Substitutions in a minibinder against a flagellar FlaF family protein

The target was a flagellar FlaF family protein from Alphaproteobacteria.

Target sequence: MSTSSYSSIPAAGSPSHSEAWALIEAARRIAGALEKASSTDDLSLPAANRELRDAIRLNWRLWTIFQAELTLETNPIPMDMRRNMLTLCQFVDNHTILCMGELNPEKIKTLIDINRNIAQGLLEGLNNALEKSTEQTSKDPSKKVADPISGGTLNTNA

Starting binder sequence: SIDEKLEELAKIYEEAYELVKEYKANPSEELREKIEEKKQEFFKLSGEILKMFEEEGFTSEQISQLTLLLGKFVELVLASQ

Folding the sequences together gives this model.
């Protein structure tokens, strides 16, 4: 077994990190289903469209959960940005209803883009904050190799 | 217009990005206050654009540009903490 499996987490495991990965996966499922529906023959089209609606419905449920999480006081996103994102949640809700009624590829691609761009920002911001903390510590190697352990002794089972 | 507001929003992001870069190199309360001012400008304008989308409609390119800037700004805000 390797050392420190996933408790040595580079990502802090905050709620927004988990939600960002879920948004990316939902977008991937919609994109895959959209491609199948676009290239399927007539006999298979009803099943492909059902799969596409299921993928869109899953994304809709995730945005509803995301909306609820944005109201929590423990959410790491600052309150002003949360308010802007709540307005976007309302937009996604209305837009999803339109997508479900008519499986318009252009409107469905809008959902995919929203997911990817929001998730990318959340993941990059969280990862950059963590990397900067560690990068500052090891930024100047000329300082000396011999100071490796000013605080590296962790008792990991605790 | 929506497009003009999106161009303005991109400029606000660029200005905030440069302030955050300077803050990381030389932290100061003065820079923190300037960064906070840019955050308020960004949130106000992005909220206006979202309202315009709901009231007037939008194109695929317009919503994509807004959400890209929102994602970039989320990253910037988290990095500035």
């Amino acid at each position: 077994m390797s050392t420190s499996s996933y408790s040595s987490i580079p990502a802090a495991g905050s709620p927004s990190h988990s939600e960002a990965w879920a948004l990316i996966e939902a977008a991937r499922r919609i994109a895959g289903a959209l491609e199948k529906a676009s290239s399927t023959d007539d006999l298979s089209l009803p099943a492909a469209n059902r799969e596409l609606r299921d993928a869109i419905r899953l994304n809709w449920r995730l945005w509803t959960i995301f909306q609820a999480e944005l109201t929590l006081e423990t959410n790491p996103i600052p309150m002003d940005m949360r308010r802007n994102m709540l307005t976007l949640c309302q937009f996604v809700d209305n837009h999803t209803i339109l997508c479900m009624g008519e499986l318009n590829p252009e409107k469905i691609k809008t959902l995919i883009d929203i997911n990817r761009n929001i998730a990318q920002g959340l993941l990059e911001g969280l990862n950059n904050a963590l990397e900067k903390s560690t990068e500052q510590t090891s930024k100047d190697p000329s300082k000396k190799v011999a100071d490796p352990i000013s605080g590296g002794t962790l008792n990991t089972n605790a | 217009s929506i497009d003009e507001k999106l161009e303005e929003l991109a400029k606000i992001y660029e200005e905030a990005y440069e302030l955050v870069k300077e803050y990381k190199a030389n932290p100061s309360e003065e820079l923190r206050e300037k960064i906070e001012e840019k955050k308020q400008e960004f949130f106000k304008l992005s909220g206006e654009i979202l309202k315009m989308f709901e009231e007037e409609g939008f194109t695929s390119e317009q919503i994509s540009q807004l959400t890209l800037l929102l994602g970039k700004f989320v990253e910037l805000v988290l990095a500035s903490q």

All structures and binding effects described here were predicted by computation, and none was measured.

Variant 1. G47R replaced a glycine in the binder's second helix that only grazed target N84. Where this substitution was made, predicted affinity climbed. R47 packed against target T87, probably because its long aliphatic stem could reach a surface that glycine, with no side chain, left uncovered. This variant became the template.

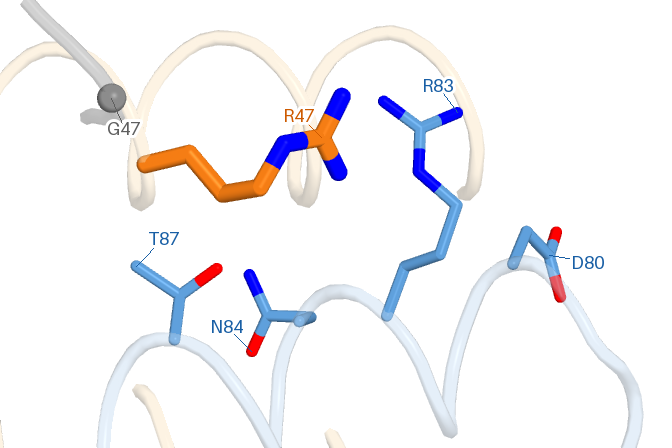
G47R near target D80, R83, N84 and T87, with the old residue in gray, the new one in orange and target residues in blue. Here and below, any dashes link polar atoms that lie close in one sampled model; a bond that most other predictions lack is treated as absent in the text.

Variant 2. K39L and S60Y were made together. K39, in helix 2, had formed a salt bridge with target D80, and S60, in helix 3, a hydrogen bond with target D113. Modelled engagement of the target waned sharply. L39 made no lasting contact, while Y60 only packed against D113. Giving up polar partners for two aspartates may explain the loss, though the share of each substitution was unknown. The template was kept.

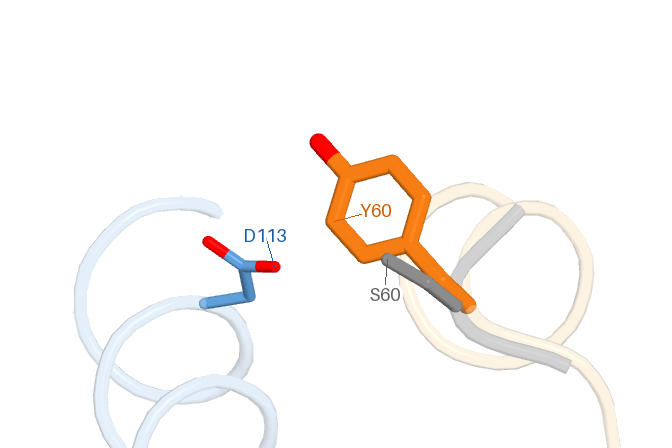
S60Y beside target D113.

Variant 3. A79P changed an alanine near the end of helix 3 that had no regular contact with the target. My read of the prediction was a loss in affinity, and the substitution was dropped. P79 made no regular contact either. Proline lacks the amide hydrogen needed for helical hydrogen bonding, so it may have disturbed the end of this binding helix.

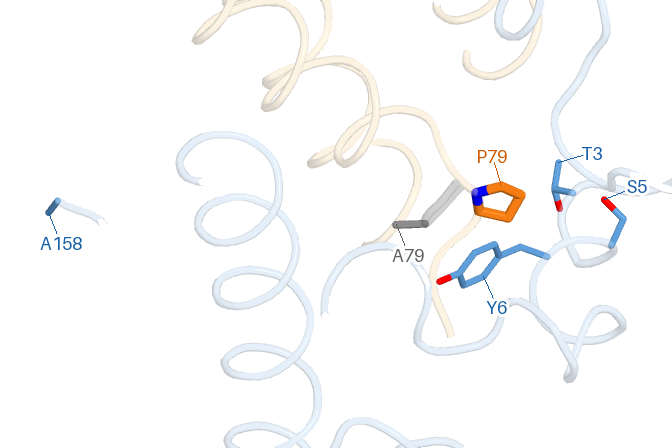
A79P with target T3, S5, Y6 and A158.

Variant 4. L78M altered a helix 3 leucine that brushed target P78. In the model, the variant seemed to bind about as strongly as the template. M78 packed against I77 in the same target loop. One flexible hydrophobic side chain apparently served as well as another here, and the template retained leucine.

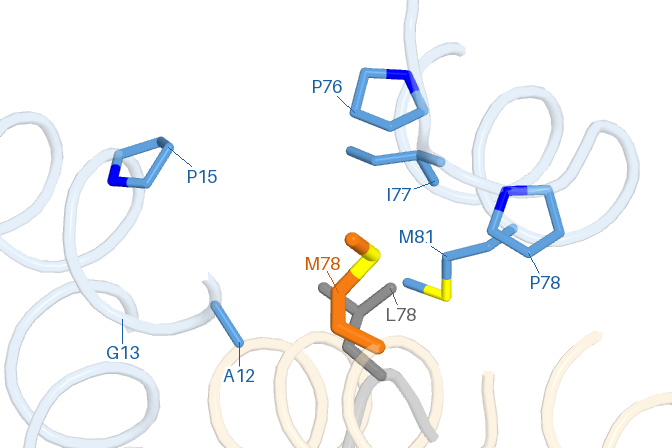
L78M beside target P76, I77, P78 and M81.

Variant 5. L68T and L78Y were combined in helix 3, where L68 had packed against target Q120 and L78 had lightly touched target P78. The sequence containing both was predicted to bind far more loosely and was set aside. T68 and Y78 made only glancing contact with target N117 and S16, respectively. Binder E54 gained a hydrogen bond to target N94, but binder E75 lost its packing on target L122. Threonine's shorter reach and poorer helix propensity could have contributed, as could tyrosine's bulk.

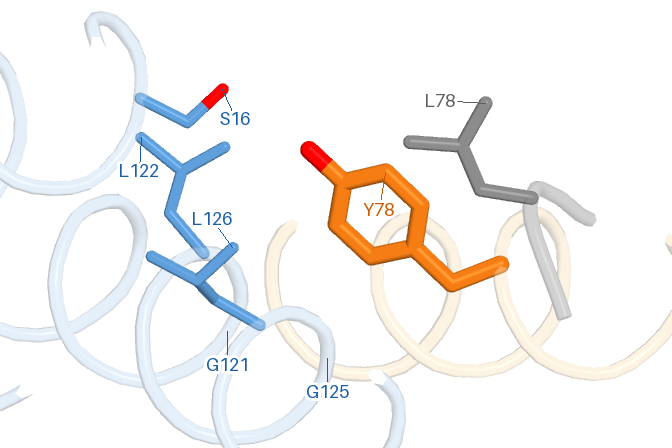
L78Y with target S16, G121, L122, G125 and L126, the earlier binder overlaid on the new pose.

Variant 6. L50R replaced a helix 2 leucine that packed against target T87, L88 and F91. Predicted affinity went down steeply, so leucine stayed. R50 hydrogen-bonded to target N84, and the binder shifted. Binder Q40 lost its hydrogen bond to target D80, binder E36 moved away from that like charge, and binder F43 stopped packing on N84. The largely hydrophobic patch around position 50 probably could not accommodate a charged group.

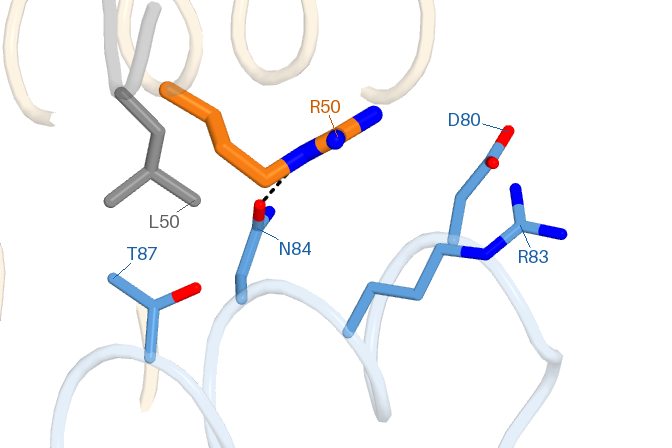
L50R with target D80, R83, N84 and T87, the earlier binder overlaid on the new pose.

Variant 7. G71L added a side chain in the middle of helix 3, where glycine had made light contact with target I118, G121 and L122. With this substitution, computed affinity fell a long way, and the template stood. The variant could not be placed reliably on the target. Glycine probably let the two helices approach closely, leaving no room for leucine.

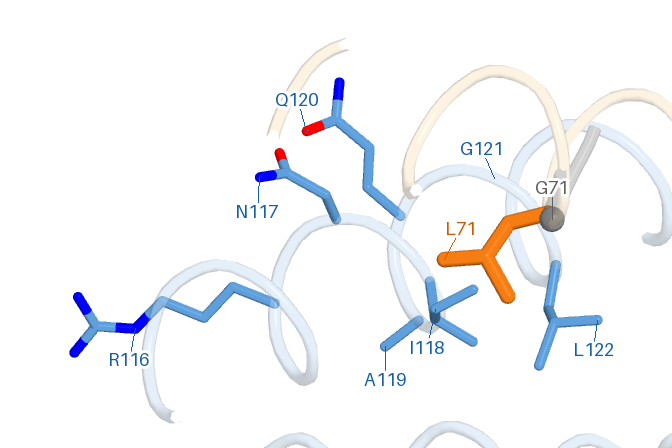
G71L overlaid on the earlier pose, near target N117, I118, G121 and L122.

Variant 8. L68Q changed only the helix 3 leucine that rested on target Q120. Predicted engagement of the target waned, and the variant was not kept. Q68 formed a hydrogen bond with target E124, while binder L50 lost its packing on target L88. An exposed hydrogen bond must compete with water, and this one apparently did not make up for leucine's nonpolar contact. The same preference would fit the threonine in variant 5.

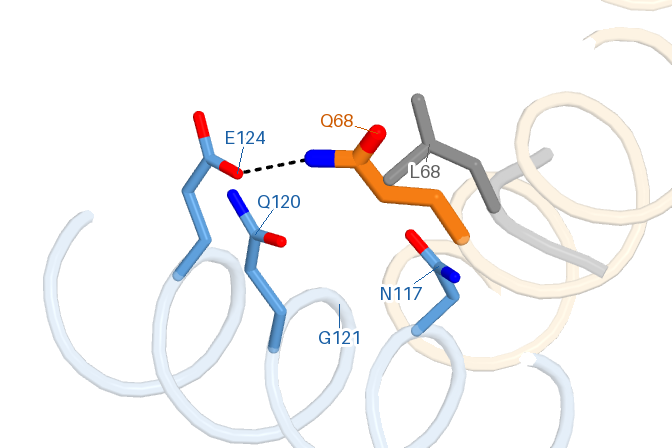
L68Q among target N117, Q120, G121 and E124.

Variant 9. F43Y and V74W were introduced together. F43, in helix 2, had packed on target D80, M81 and N84, with a backbone hydrogen bond to N84. V74, in helix 3, had packed on target M81 and L122. I read the prediction as a gain in affinity. Y43 kept the same packing partners without the backbone bond, while W74 kept valine's partners and added target E19, I77 and M85. Binder S60 lost its hydrogen bond to target D113. The large indole may have filled a mostly hydrophobic pocket, although neither substitution was tested alone. Both joined G47R in the new template.

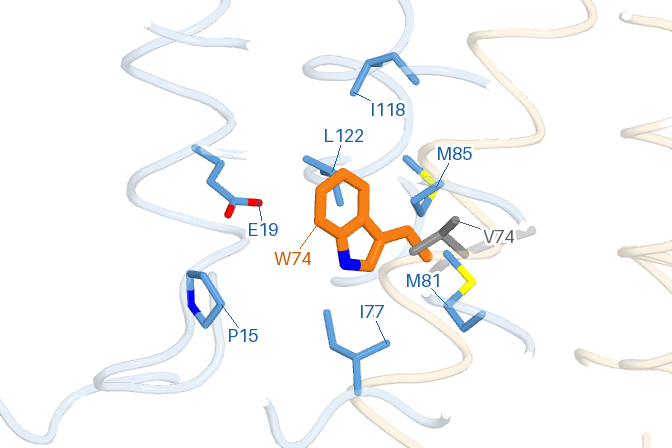
V74W among target E19, I77, M81, M85 and L122.

Variant 10. S80N and Q81L changed the binder's last two residues. S80 had no persistent target contact, whereas Q81 hydrogen-bonded to the backbone of target P76 and packed on target P78. The modelled variant seemed to bind far less strongly than the template and was discarded. No dependable binding arrangement emerged. Leucine could not supply glutamine's side-chain hydrogen bond, but asparagine might also have unsettled the end of helix 3.

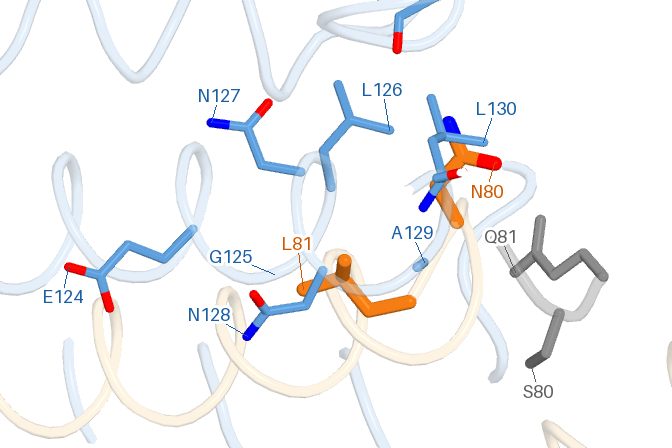
Q81L and S80N overlaid on the earlier pose, with target G125, L126, N128 and A129.

Variant 11. A79P was made again, now in the template carrying Y43 and W74, where A79 still had no regular target contact. This sequence was computed to bind much more loosely, and alanine was retained. P79 found no partner, and the binder moved. Binder E36 and Q40 parted from target D80, and binder Y43 from target N84. As in variant 3, distortion of the helix by proline was the likely cause.

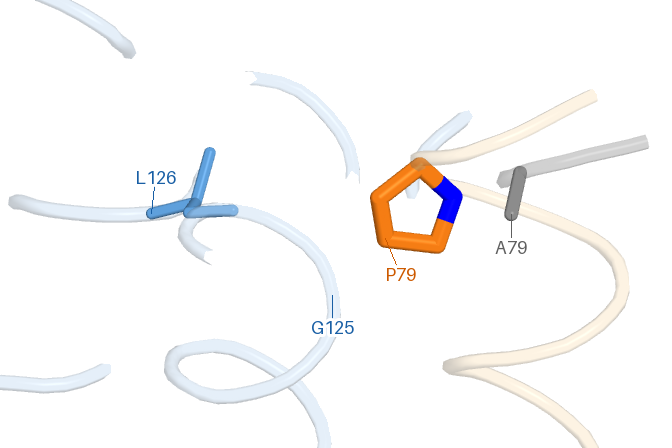
A79P with target G125 and L126, the earlier binder overlaid on the new pose.

Variant 12. K72Q was paired with S80N in helix 3. K72 had packed on target G121 and shared a backbone-to-backbone hydrogen bond with it, while S80 had no lasting partner. Predicted affinity went down greatly, leaving the template unchanged. The binder's position became uncertain. Glutamine could in principle make the same backbone bond, so the contacts offered no clear explanation. S80N, shared with variant 10, was a possible but unproven cause.

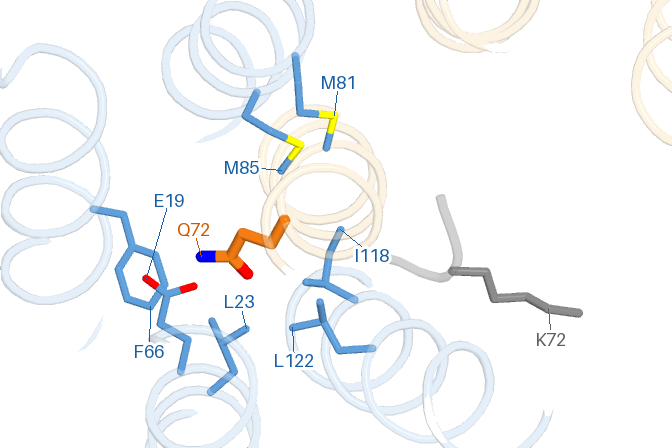
K72Q overlaid on the earlier pose, with target E19, M81, M85, I118 and L122.

Variant 13. Y17R and Y43M replaced two binder tyrosines. Y17, in helix 1, had hydrogen-bonded to the backbone of target N128 and A129 and packed on N128. Y43 had covered target D80, M81 and N84. Where both substitutions were made, predicted affinity dropped sharply, and neither was carried forward. The model gave no trustworthy complex. Exchanging flat, rigid rings for flexible chains may have loosened either or both of these contact sites.

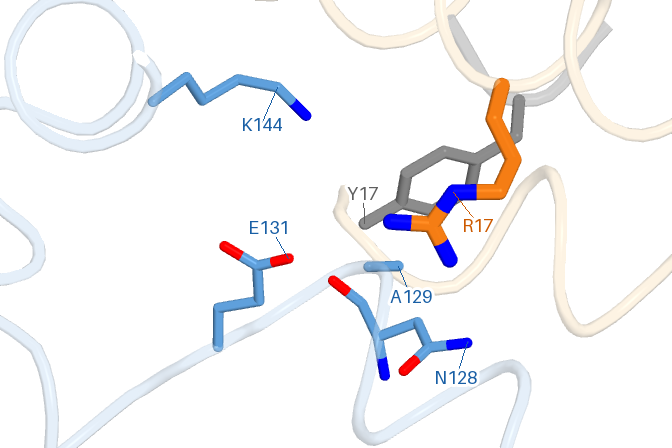
Y17R overlaid on the earlier pose, near target N128, A129, E131 and K144.

Variant 14. K21Q neutralized a helix 1 lysine that had no consistent target contact. Computed engagement of the target weakened, so lysine stayed. Q21 grazed target K132, and contacts along helix 2 rearranged. Binder Y43 traded packing on target N84 for a backbone hydrogen bond, while binder R47 and L50 gained packing on target R83 and N84, respectively. Binder E36 and Q40 left target D80. These distant changes did not clearly account for the decline.

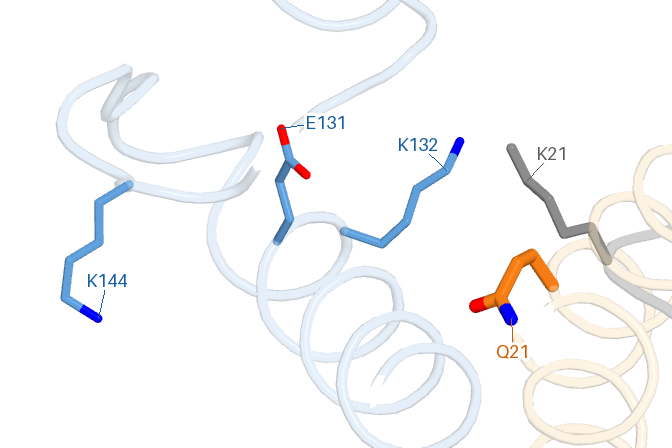
K21Q near target E131, K132 and K144.

Variant 15. Y17H and Q81S altered two binder residues that hydrogen-bonded to the target's backbone, Y17 at N128 and A129, and Q81 at P76. They also packed on target N128 and P78, respectively. My reading of the prediction was a large loss in affinity, and the template was retained. No convincing placement was found. Both replacements could form hydrogen bonds, but they were shorter, and one or both may have failed to reach the target.

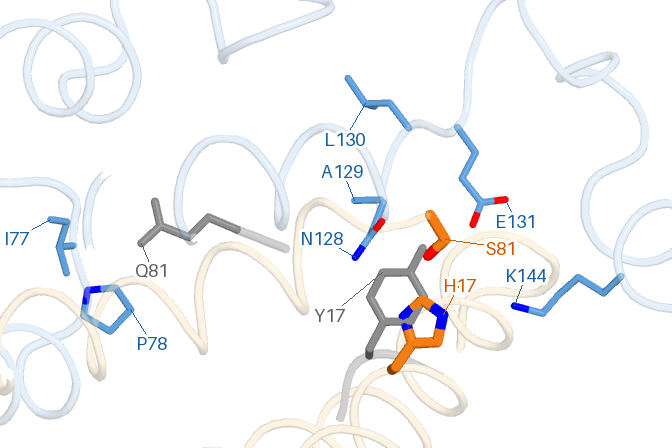
Y17H and Q81S overlaid on the earlier pose, with target I77, P78, N128 and A129.

Variant 16. S60Q and L78S were combined in helix 3. In this template, S60 only skimmed target D113, and L78 packed on target I77. The variant appeared, in the model, to bind less strongly than the template and was not adopted. Q60 hydrogen-bonded to D113, while S78 had no stable contact. Since methionine had been tolerated at position 78, the loss of hydrophobic packing there was plausibly responsible, though a cost from Q60 could not be excluded.

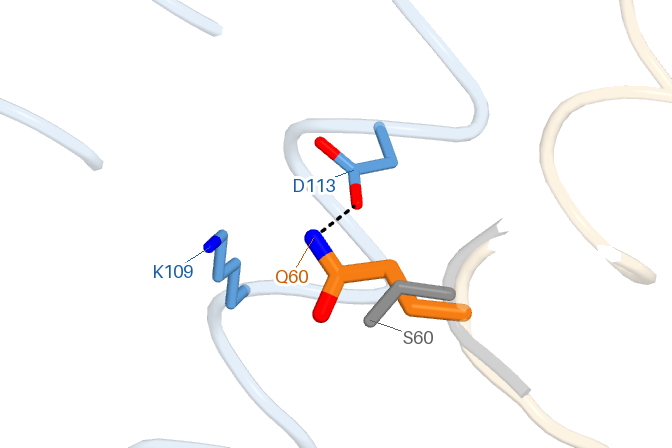
S60Q beside target K109 and D113.

Variant 17. Y17F and E75D each trimmed a binder side chain. Y17 had packed on target N128 and hydrogen-bonded to the backbone there and at A129. E75, in helix 3, had hydrogen-bonded to target S16 and lain against target L122, G125 and L126. The sequence containing both was predicted to bind far more loosely and was dropped. Neither new residue held a contact, and the binder shifted, separating its E36 and Q40 from target D80 and its Y43 from target N84. The missing tyrosine hydroxyl, aspartate's shorter reach, or both could have been responsible.

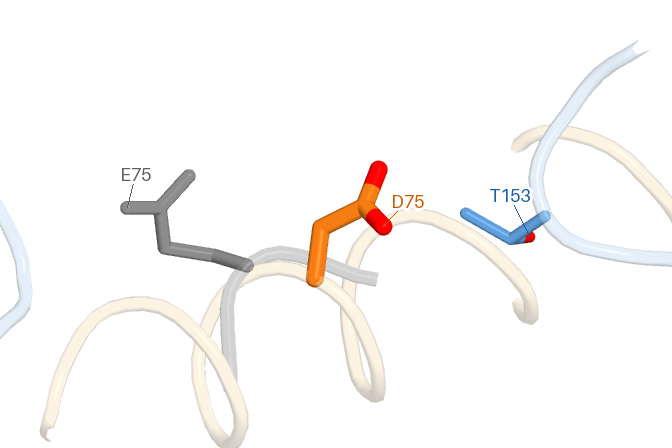
E75D with target T153, the earlier binder overlaid on the new pose.

The best design overall was variant 9, carrying F43Y, G47R and V74W. It was predicted to bind far better than the starting binder, and its interface was modelled with confidence.

Final binder sequence: SIDEKLEELAKIYEEAYELVKEYKANPSEELREKIEEKKQEFYKLSREILKMFEEEGFTSEQISQLTLLLGKFWELVLASQ

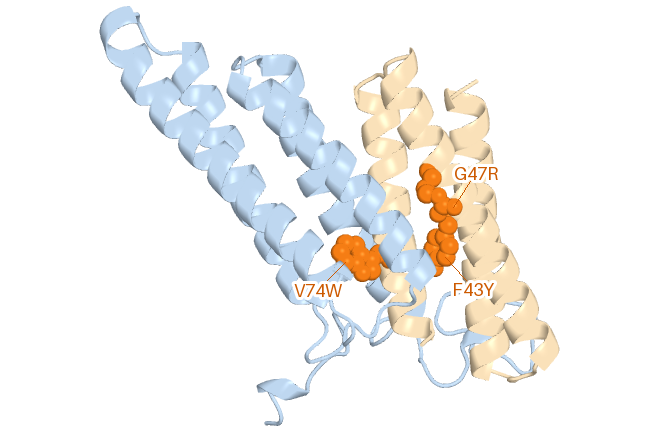
The final complex, with the target in pale blue, the binder in pale orange and the substituted side chains as orange spheres.

Against this target, the predictions favored a mostly nonpolar interface carried by binder helices 2 and 3. On helix 2, they favored leucine at position 50 against target T87, L88 and F91, the long side chain of R47 against target T87, and an aromatic ring at 43 over target D80, M81 and N84. On helix 3, they favored glycine at 71 facing target G121, leucine at 68 against target Q120, and leucine or methionine at 78 beside target I77. Tryptophan at 74, reaching target I77, M81, M85 and L122, was favored in combination with Y43. Binder F53, F58, I63, T67 and L70 added packing around target L88, F91 and I114 but were never varied.

Around this core, the predictions favored keeping polar side chains long enough to reach their partners: binder Y17 to the target backbone at N128 and A129, E75 to target S16, Q81 to the target backbone at P76, and K39 to target D80. That evidence came only from paired substitutions. The predictions disfavored arginine at binder position 50, bulk at 71, proline at 79, glutamine at 21 and possibly asparagine at 80. Wherever a new hydrogen bond came at the expense of hydrophobic packing in variants 6, 8 and 16, they favored keeping the packing.